A nanobody aimed at this patch of Thialysine N-epsilon-acetyltransferase has to satisfy two kinds of surface at once. One part is crowded with charge, acids and bases side by side on helices and strands. The other is a loop rich in leucine, glycine and proline, which offers greasy side chains and exposed backbone but little charge. A good binder needs polar groups in the right places for the first and snug, mostly nonpolar contacts for the second.

The structures and the binding effects described here were all computed, none measured, and whether any of these designs really binds is unknown.

Target, Thialysine N-epsilon-acetyltransferase: MASVRIREAKEGDCGDILRLIRELAEFEKLSDQVKISEEALRADGFGDNPFYHCLVAEILPAPGKLLGPCVVGYGIYYFIYSTWKGRTIYLEDIYVMPEYRGQGIGSKIIKKVAEVALDKGCSQFRLAVLDWNQRAMDLYKALGAQDLTEAEGWHFFCFQGEATRKLAGK

Starting nanobody: QVKLEESGGGLVQAGGSLRLSCAASGRTFSISNMGWFRQTPGKERELVAAISLSSGSTHYADSVKGRFTISRDNAKSTVYLQMNSLKPEDTAVYYCAAYDYSTSKNYWGPGTQVTVSS

In silico complex, binder last:
């Protein structure tokens, strides 16, 4: 069986990361929502002031007949701030290719994000899940997550680009 | 299209060394990893060594660990296989392979013969 390593992404991974972002969007039935380019991903994650951080799950092909993908999963996170609890890590995306599921790769990514959170002094690890994705919700609850939509009643709002421009008087 | 060209094969005495090179050309920006396979007549092609072009992580077949070293030069889109302490059982046609994540396909070189004499 191939061994798996969770590591920080490098600039050279951006093609693989974008491929996986598109696969996740397709799974969520939101494929046409992915507007970012590989160039944007590189600039925003690997410049002087990164807007996100990325972990990748890397495997080498099993010995045998063909090379396969080295990068088979990813997690994108960034830091936010709670005025109640302080530093918070937010997991934007987590995905493992279907062919590599059932091997604990997703759990290894989640564990690594939690380790980064503690290293940075974060008190919370937050994420969001689409309401139809019961499997993911069950996983996070089993890992000890609390459903804040149920517990606290927050609504998640977004001003899209044009609305944001209008608010800023542009 | 990706094209792979191997070089460095030849005849060498047991205990000797050879260095194989594989240059990739064409649309190489989507090549995420490369490796070397070898094949003897009547047997299936087997993986020898592989390297990630992004991380530099390597993998070796058990039969070559400690004797062979794979390395990369990303600026030249080239990988190398340094083969030391060669044995007659290393005799084979060595093929370079590259994985293209945009097509999900392997590309193969034409192969180079390595012959190790006793």
């Amino acid at each position: 069986m191939a061994s798996v390593r969770i590591r920080e992404a490098k600039e050279g991974d951006c093609g693989d990361i974008l491929r996986l972002i598109r696969e996740l969007a397709e799974f969520e039935k939101l494929s046409d929502q992915v507007k970012i380019s590989e160039e944007a991903l590189r600039a925003d994650g690997f410049g002087d002031n990164p807007f996100y951080h990325c972990l990748v799950a890397e495997i080498l092909p099993a010995p045998g007949k063909l090379l396969g993908p080295c990068v088979v999963g990813y997690g994108i996170y960034y830091f936010i701030y709670s005025t109640w609890k302080g530093r918070t890590i937010y997991l934007e995306d987590i995905y493992v290719m279907p062919e590599y599921r059932g091997q604990g790769i997703g759990s290894k990514i989640i564990k690594k994000v939690a380790e980064v959170a503690l290293d940075k002094g974060c008190s919370q690890f937050r994420l969001a899940v689409l309401d139809w994705n019961q499997r993911a919700m069950d996983l996070y609850k089993a890992l000890g997550a609390q459903d804040l939509t149920e517990a606290e009643g927050w609504h998640f709002f977004c001003f899209q680009g044009e609305a944001t421009r209008k608010l800023a008087g542009k | 299209q990706v094209k792979l060209e191997e070089s460095g094969g030849g005849l060498v005495q047991a205990g000797g060394s050879l260095r194989l090179s594989c240059a990739a050309s064409g649309r190489t920006f989507s090549i995420s990893n490369m490796g070397w396979f070898r094949q003897t007549p009547g047997k299936e092609r087997e993986l020898v060594a592989a390297i990630s072009l992004s991380s530099g992580s390597t993998h070796y077949a058990d039969s070559v660990k400690g004797r062979f070293t794979i390395s990369r030069d990303n600026a030249k889109s080239t990988v190398y296989l340094q083969m030391n302490s060669l044995k007659p059982e290393d005799t084979a046609v060595y093929y370079c392979a590259a994985y293209d994540y945009s097509t999900s396909k392997n590309y193969w070189g034409p192969g180079t013969q390595v012959t190790v004499s006793s």

Residues are numbered sequentially along each chain as shown, not by an antibody scheme. On the target, the charged part includes Asp13, Asp16, Arg19 and Glu38 on helices and Arg5, Arg7 and Glu58 on strands, with Lys10 close by. The greasy loop runs from Pro61 to Cys70, interrupted by Lys65. The nanobody has three binding loops, CDR1, CDR2 and CDR3, held by a framework. The model could not place the starting design reliably on the target, so the earliest edits have to be read without a trustworthy list of contacts.

The first variant was Ser32Pro/Tyr101Val/Asn106Gly, with one edit in CDR1 and two in CDR3. It replaced a small polar residue with a rigid one, an aromatic ring with a short aliphatic chain, and an amide with no side chain at all. What the old residues touched was unknown. The combination was computed to be unfavorable, and the starting design remained the running best. The variant had no dependable placement either, so the contacts cannot explain the result or divide the blame among the three edits.

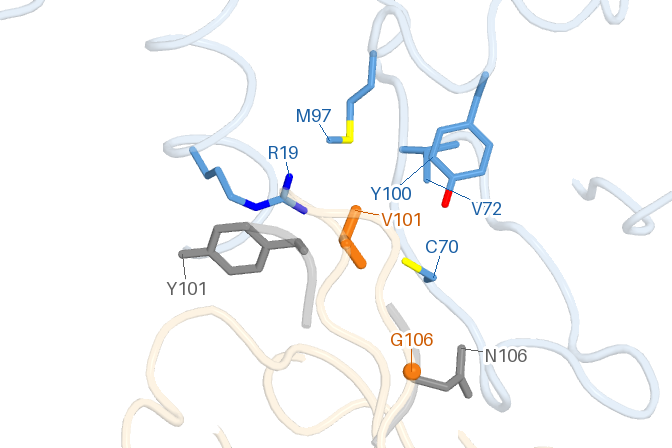
Close-up of Tyr101Val and Asn106Gly, with the old binder laid onto the new pose; old side chains are gray, new ones orange, and target residues, including Arg19, Cys70 and Tyr100, blue. These views use one predicted model apiece and draw its polar contacts as dashes; the text goes by what most predictions agree on, which may be fewer bonds.

Next came Gly35Ala, at the end of CDR1, again with no reliable view of the old contacts. The edit adds a single methyl group. Predicted binding was weaker, and Gly35 was kept. No clear interface emerged, but a tight fit that leaves little room for a side chain would be consistent with the loss.

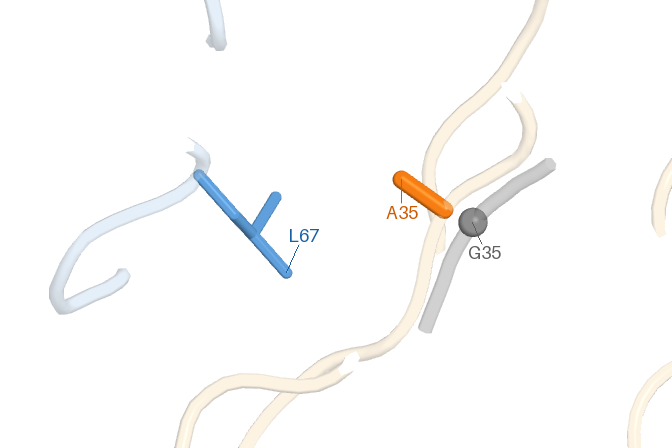
Close-up of Gly35Ala, with the target's Leu67 drawn.

Ser55Thr, in CDR2, was another one-methyl change: it kept the hydroxyl and added bulk beside it. The starting contacts of Ser55 were equally uncertain. This edit, too, was computed to be unfavorable, so Ser55 stayed. Since the hydroxyl was still there, the added size is the likelier problem, though no dependable contacts confirm it.

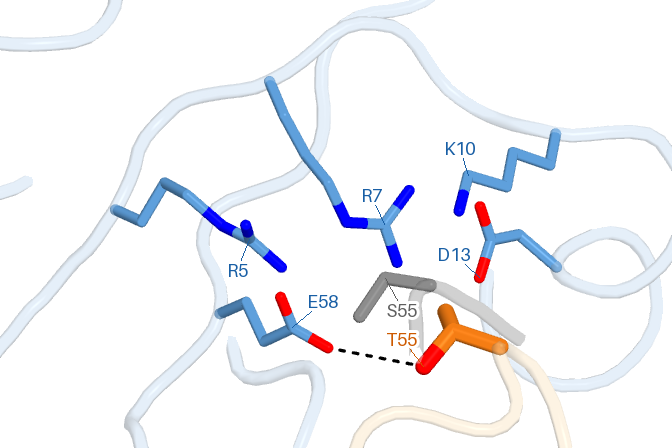
Close-up of Ser55Thr, with the target's Arg5, Arg7, Lys10, Asp13 and Glu58 drawn.

Ala98Ile enlarged a small nonpolar residue at the start of CDR3, whose earlier contacts were also unknown. Predicted binding was stronger, and Ile98 was carried forward into a new running best. The nanobody now had a usable predicted placement, but Ile98 itself only grazed the target's Leu67. So slight a contact does not really explain the gain.

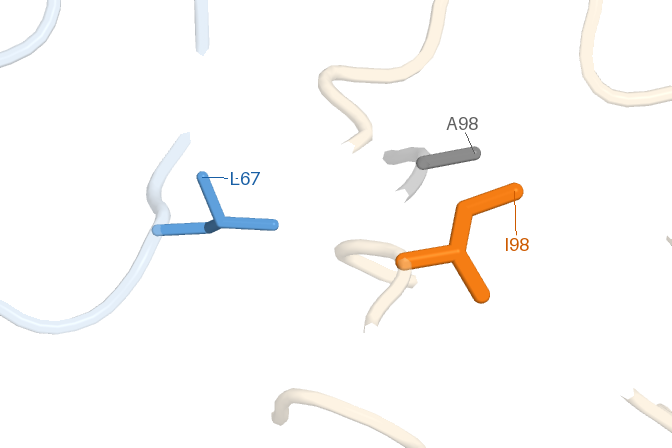
Close-up of Ala98Ile, with the target's Leu67 drawn.

With contacts now visible, Tyr99His changed a CDR3 residue whose ring lay against Leu67, Gly68 and Pro69 of the target's greasy loop. Predicted binding was much weaker, and Tyr99 was retained. The reliable placement disappeared as well. Histidine is aromatic too, but smaller and more polar, so it was probably a poorer partner for this nonpolar surface.

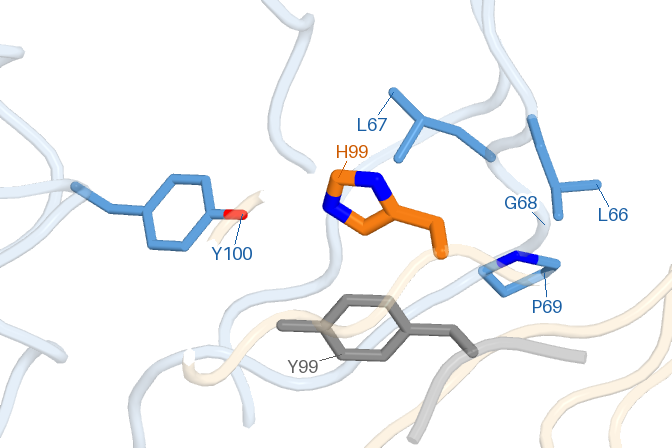
Close-up of Tyr99His, with the target's Leu66, Leu67, Gly68 and Pro69 drawn.

Asn106Val addressed the far end of CDR3. The Asn106 side chain formed a hydrogen bond with the backbone of the target's Leu67 and also rested against that residue. Replacing it was computed to be strongly unfavorable, and Asn106 remained. The variant had no dependable contacts of its own. Valine cannot form a side-chain hydrogen bond, so the loss of that polar link is a reasonable explanation.

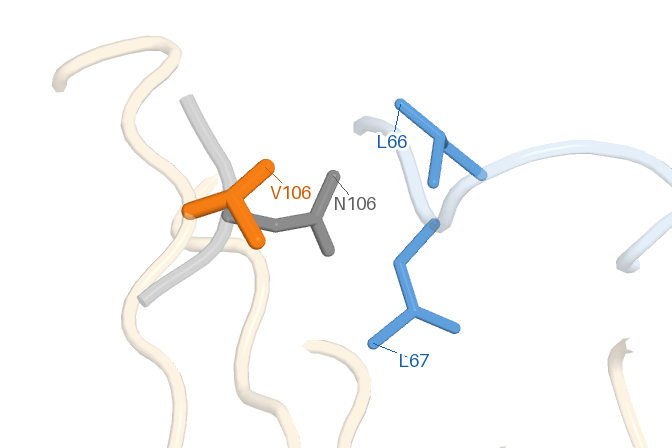
Close-up of Asn106Val, with the variant laid onto the earlier design's pose and the target's Leu66 and Leu67 drawn.

Ser55Gln returned to CDR2, where Ser55 was making only light contact with the target's Arg7. Glutamine is still polar but considerably longer. The result was a large predicted loss of binding, and Ser55 was kept again. The placement became unreliable. As with threonine, extra size at this position is the simplest suspect.

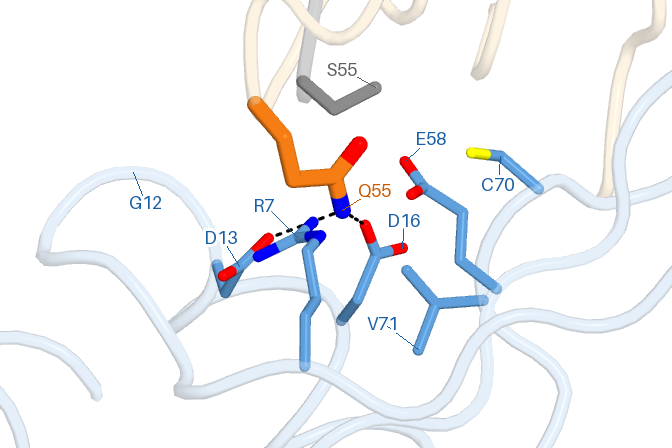
Close-up of Ser55Gln, with target residues including Arg7, Asp13, Asp16, Glu58 and Cys70 drawn.

Ser52Ile was also in CDR2, but at a residue with no lasting contact to the target. It exchanged a small hydroxyl-bearing side chain for a larger, nonpolar one. This edit was computed to be favorable, and Ile52 joined Ile98 in the running best. The new side chain rested against Glu58 and Cys70, probably adding nonpolar contact where serine had been idle. Other contacts shifted: Glu44 of the nanobody gained a salt bridge with the target's Lys65, and Ser54 exchanged a hydrogen bond to Asp16 for one to Arg7. Ile31 lost its contact with Gly15, and Tyr101 its hydrogen bond to Arg19.

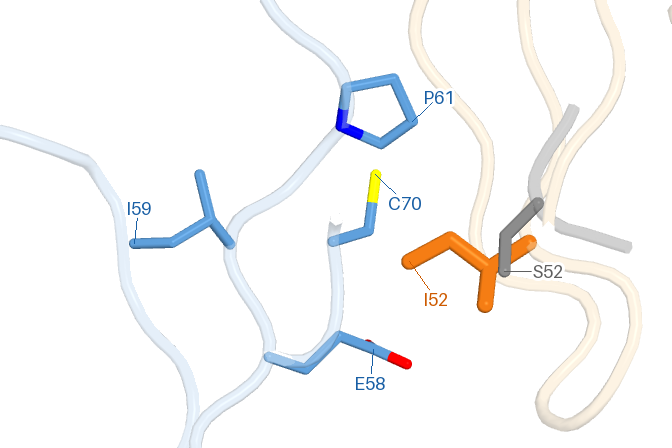
Close-up of Ser52Ile, with the target's Glu58, Ile59, Pro61 and Cys70 drawn.

Tyr101Arg put a positive charge in CDR3. Tyr101 lay against the target's Gly15 and Asp16 and formed a hydrogen bond with Glu38. With so many acids nearby, arginine might look natural, yet predicted binding was far weaker and Tyr101 stayed in place. No trustworthy contacts remained. Losing the tyrosine's ring and its link to Glu38 may have cost more than the new charge could repay.

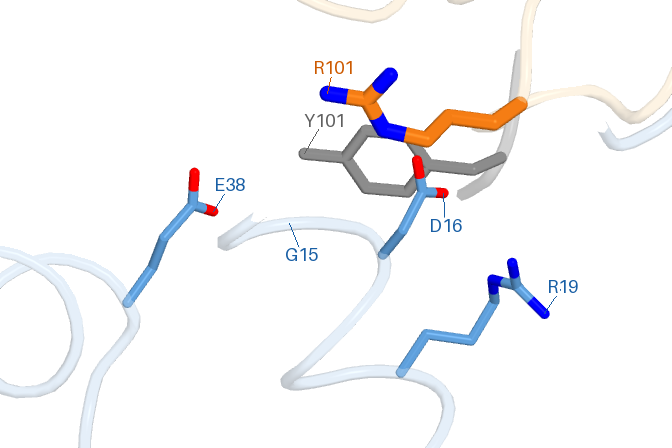
Close-up of Tyr101Arg, with the target's Gly15, Asp16, Arg19 and Glu38 drawn.

Met34Val/Tyr101Arg/Ser102Tyr tried the same arginine with two companions. Met34, in CDR1, just brushed Leu67; Tyr101 still had the contacts described above; Ser102 had no lasting contact. Together the edits were computed to be favorable, and all three were carried forward. Arg101 lay against Gly15 and Asp16 and formed a salt bridge with Asp16, while Tyr102 took up a hydrogen bond with Glu38. Val34 still only brushed Leu67, and the backbone of the nanobody's Leu47 gained a hydrogen bond with that of Gly64. One inference is that arginine became useful once a neighboring tyrosine served Glu38, but this variant alone cannot separate the contributions of Val34 and Tyr102.

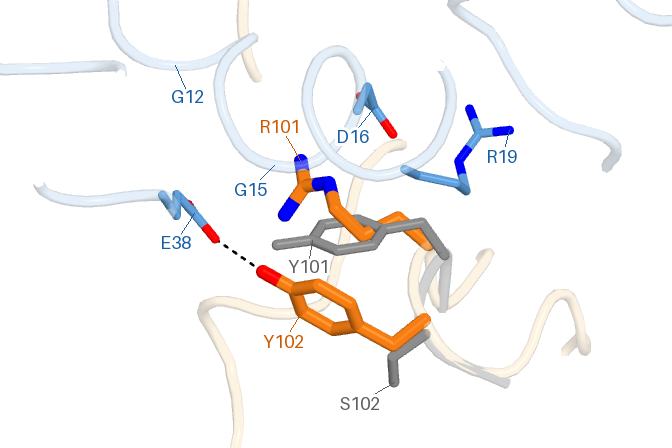
Close-up of Tyr101Arg and Ser102Tyr, with the target's Gly12, Gly15, Asp16, Arg19 and Glu38 drawn.

Asn33Met/Arg101Ser/Tyr102Arg changed three contacting residues. Asn33, in CDR1, used its side chain to hydrogen-bond the backbone of Gly68 and rested against Cys70; Arg101 held Asp16, and Tyr102 held Glu38. Predicted binding was weaker, and none of the three edits was kept. Met33 lay against Pro61 and Cys70, Ser101 made only faint contact with Asp16 and Arg19, and Arg102 found no lasting partner. Leu47 moved onto Pro61 and lost its backbone link to Gly64. The loss of several polar links fits the result, though the edits cannot be judged separately.

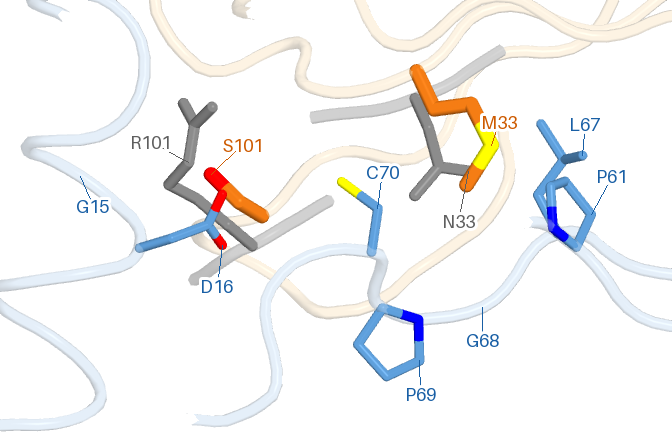
Close-up of Asn33Met and Arg101Ser, with target residues including Gly15, Asp16, Pro61, Gly68 and Cys70 drawn.

Tyr102Ser then tested one of those positions alone, removing the ring whose hydroxyl-bearing side chain was hydrogen-bonded to Glu38. The edit was computed to be strongly unfavorable, so Tyr102 stayed. Ser102 had no lasting contact with the target. Serine also has a hydroxyl, but it is much shorter, and probably too short to replace tyrosine here.

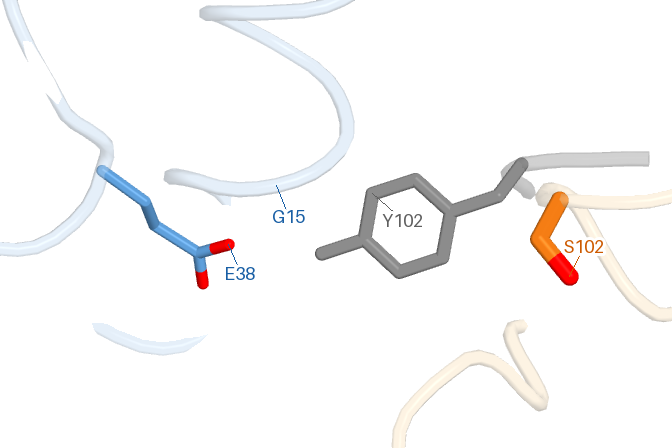
Close-up of Tyr102Ser, with the target's Gly15 and Glu38 drawn.

Gly35Glu placed a long, negatively charged side chain at the CDR1 position where glycine only skimmed Leu67. Predicted binding fell sharply, and Gly35 was retained. The reliable placement was lost. Bulk is a likely cause, as it was for alanine, and a charge facing leucine may have made matters worse.

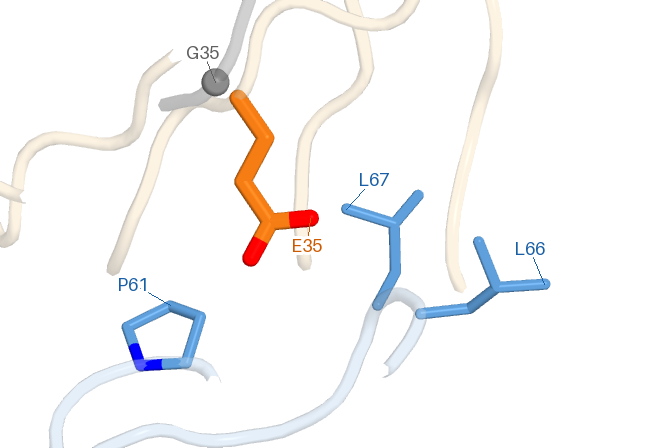
Close-up of Gly35Glu, with the target's Pro61, Leu66 and Leu67 drawn.

Ile98Ala restored the original small residue at the start of CDR3. Ile98 was still making only a light touch on Leu67. In this new setting the edit was computed to be favorable, and Ala98 entered the running best. It touched Leu67 just as lightly. Elsewhere, Ser55 settled against Lys10, while Leu47 lost its backbone hydrogen bond with Gly64. These contacts do not clearly explain the gain; the preferred size at position 98 seems to depend on the surrounding residues.

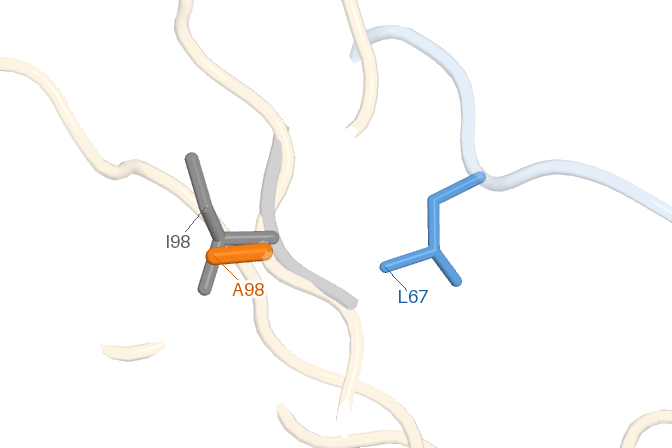
Close-up of Ile98Ala, with the target's Leu67 drawn.

Arg101Leu kept a sizeable side chain but removed the charge that formed the salt bridge with Asp16. Predicted binding was weaker, and Arg101 was kept. Leu101 still lay against Gly15 and Asp16, so contact alone was evidently not enough; the missing salt bridge is the likely reason. Ser54 and Ser55 also lost their contacts with Asp13 and Lys10.

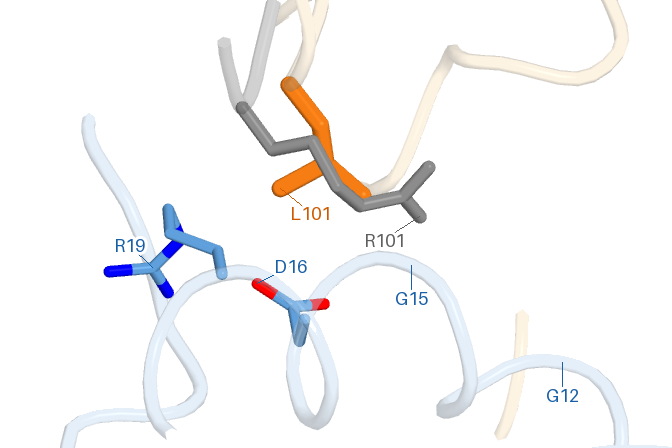
Close-up of Arg101Leu, with the target's Gly12, Gly15, Asp16 and Arg19 drawn.

Thr58Val, near the end of CDR2, exchanged a hydroxyl for a methyl group in a side chain of similar shape. Thr58 had only marginal contact with Leu60. Predicted binding was essentially unchanged, and the running best kept Thr58. Val58 had the same marginal contact, which suggests that little depends on the hydroxyl here.

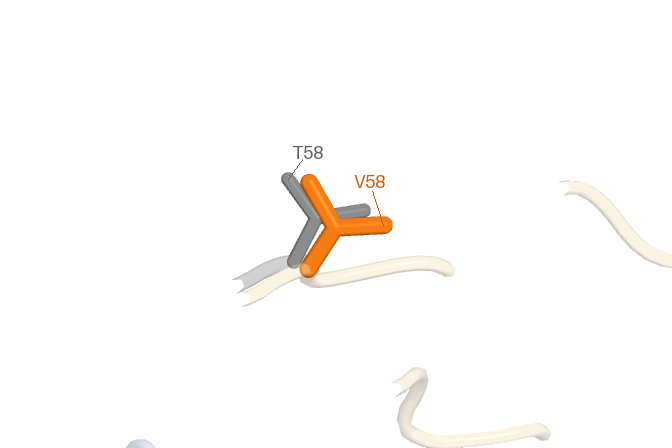
Close-up of Thr58Val, where no target residue is close enough to be drawn.

That was the last variant. The overall best was therefore the design reached with Ile98Ala, which differs from the start by Met34Val, Ser52Ile, Tyr101Arg and Ser102Tyr. Its predicted binding was far stronger than that of the starting design, and its placement on the target was confident.

Best nanobody: QVKLEESGGGLVQAGGSLRLSCAASGRTFSISNVGWFRQTPGKERELVAAIILSSGSTHYADSVKGRFTISRDNAKSTVYLQMNSLKPEDTAVYYCAAYDRYTSKNYWGPGTQVTVSS

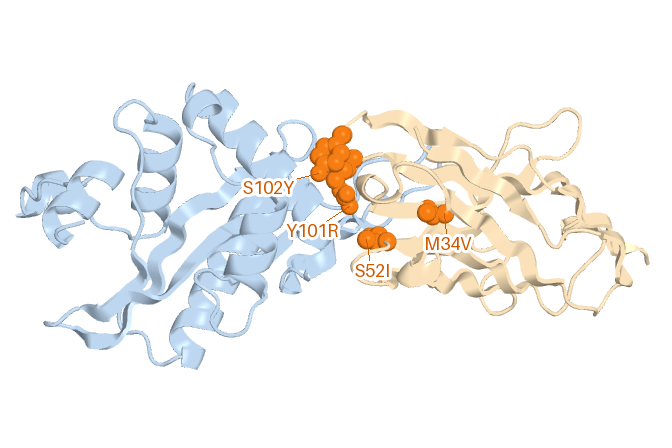
The whole final complex, with the target in pale blue, the binder in pale orange, and the side chains that differ from the start as orange spheres.

For the target's greasy loop, the predictions favor an aromatic side chain at Tyr99, lying against Leu67, Gly68 and Pro69, and an amide at Asn106 to hydrogen-bond the backbone of Leu67. Asn33 makes a similar link to Gly68, but it was changed only alongside other residues, so its own value is less certain. Ile52 adds nonpolar contact at Glu58 and Cys70.

For the charged part, they favor a positive charge at Arg101 to pair with Asp16, together with Tyr102 to reach Glu38. Arginine at 101 fared badly when Ser102 and Met34 were still present, so it should not be treated as a stand-alone improvement. Glu44 pairs with Lys65 in the final model, and Ser57 hydrogen-bonds Arg5 and Glu58, but neither was tested by an edit.

The predictions advise against any side chain at Gly35 and against anything larger than serine at position 55. Position 58 tolerates threonine or valine, and the best choice at 98 depends on context. Overall, this target seems to want a close nonpolar fit along its loop, side chains that can bond to the exposed backbone, and charges matched to particular acids and bases.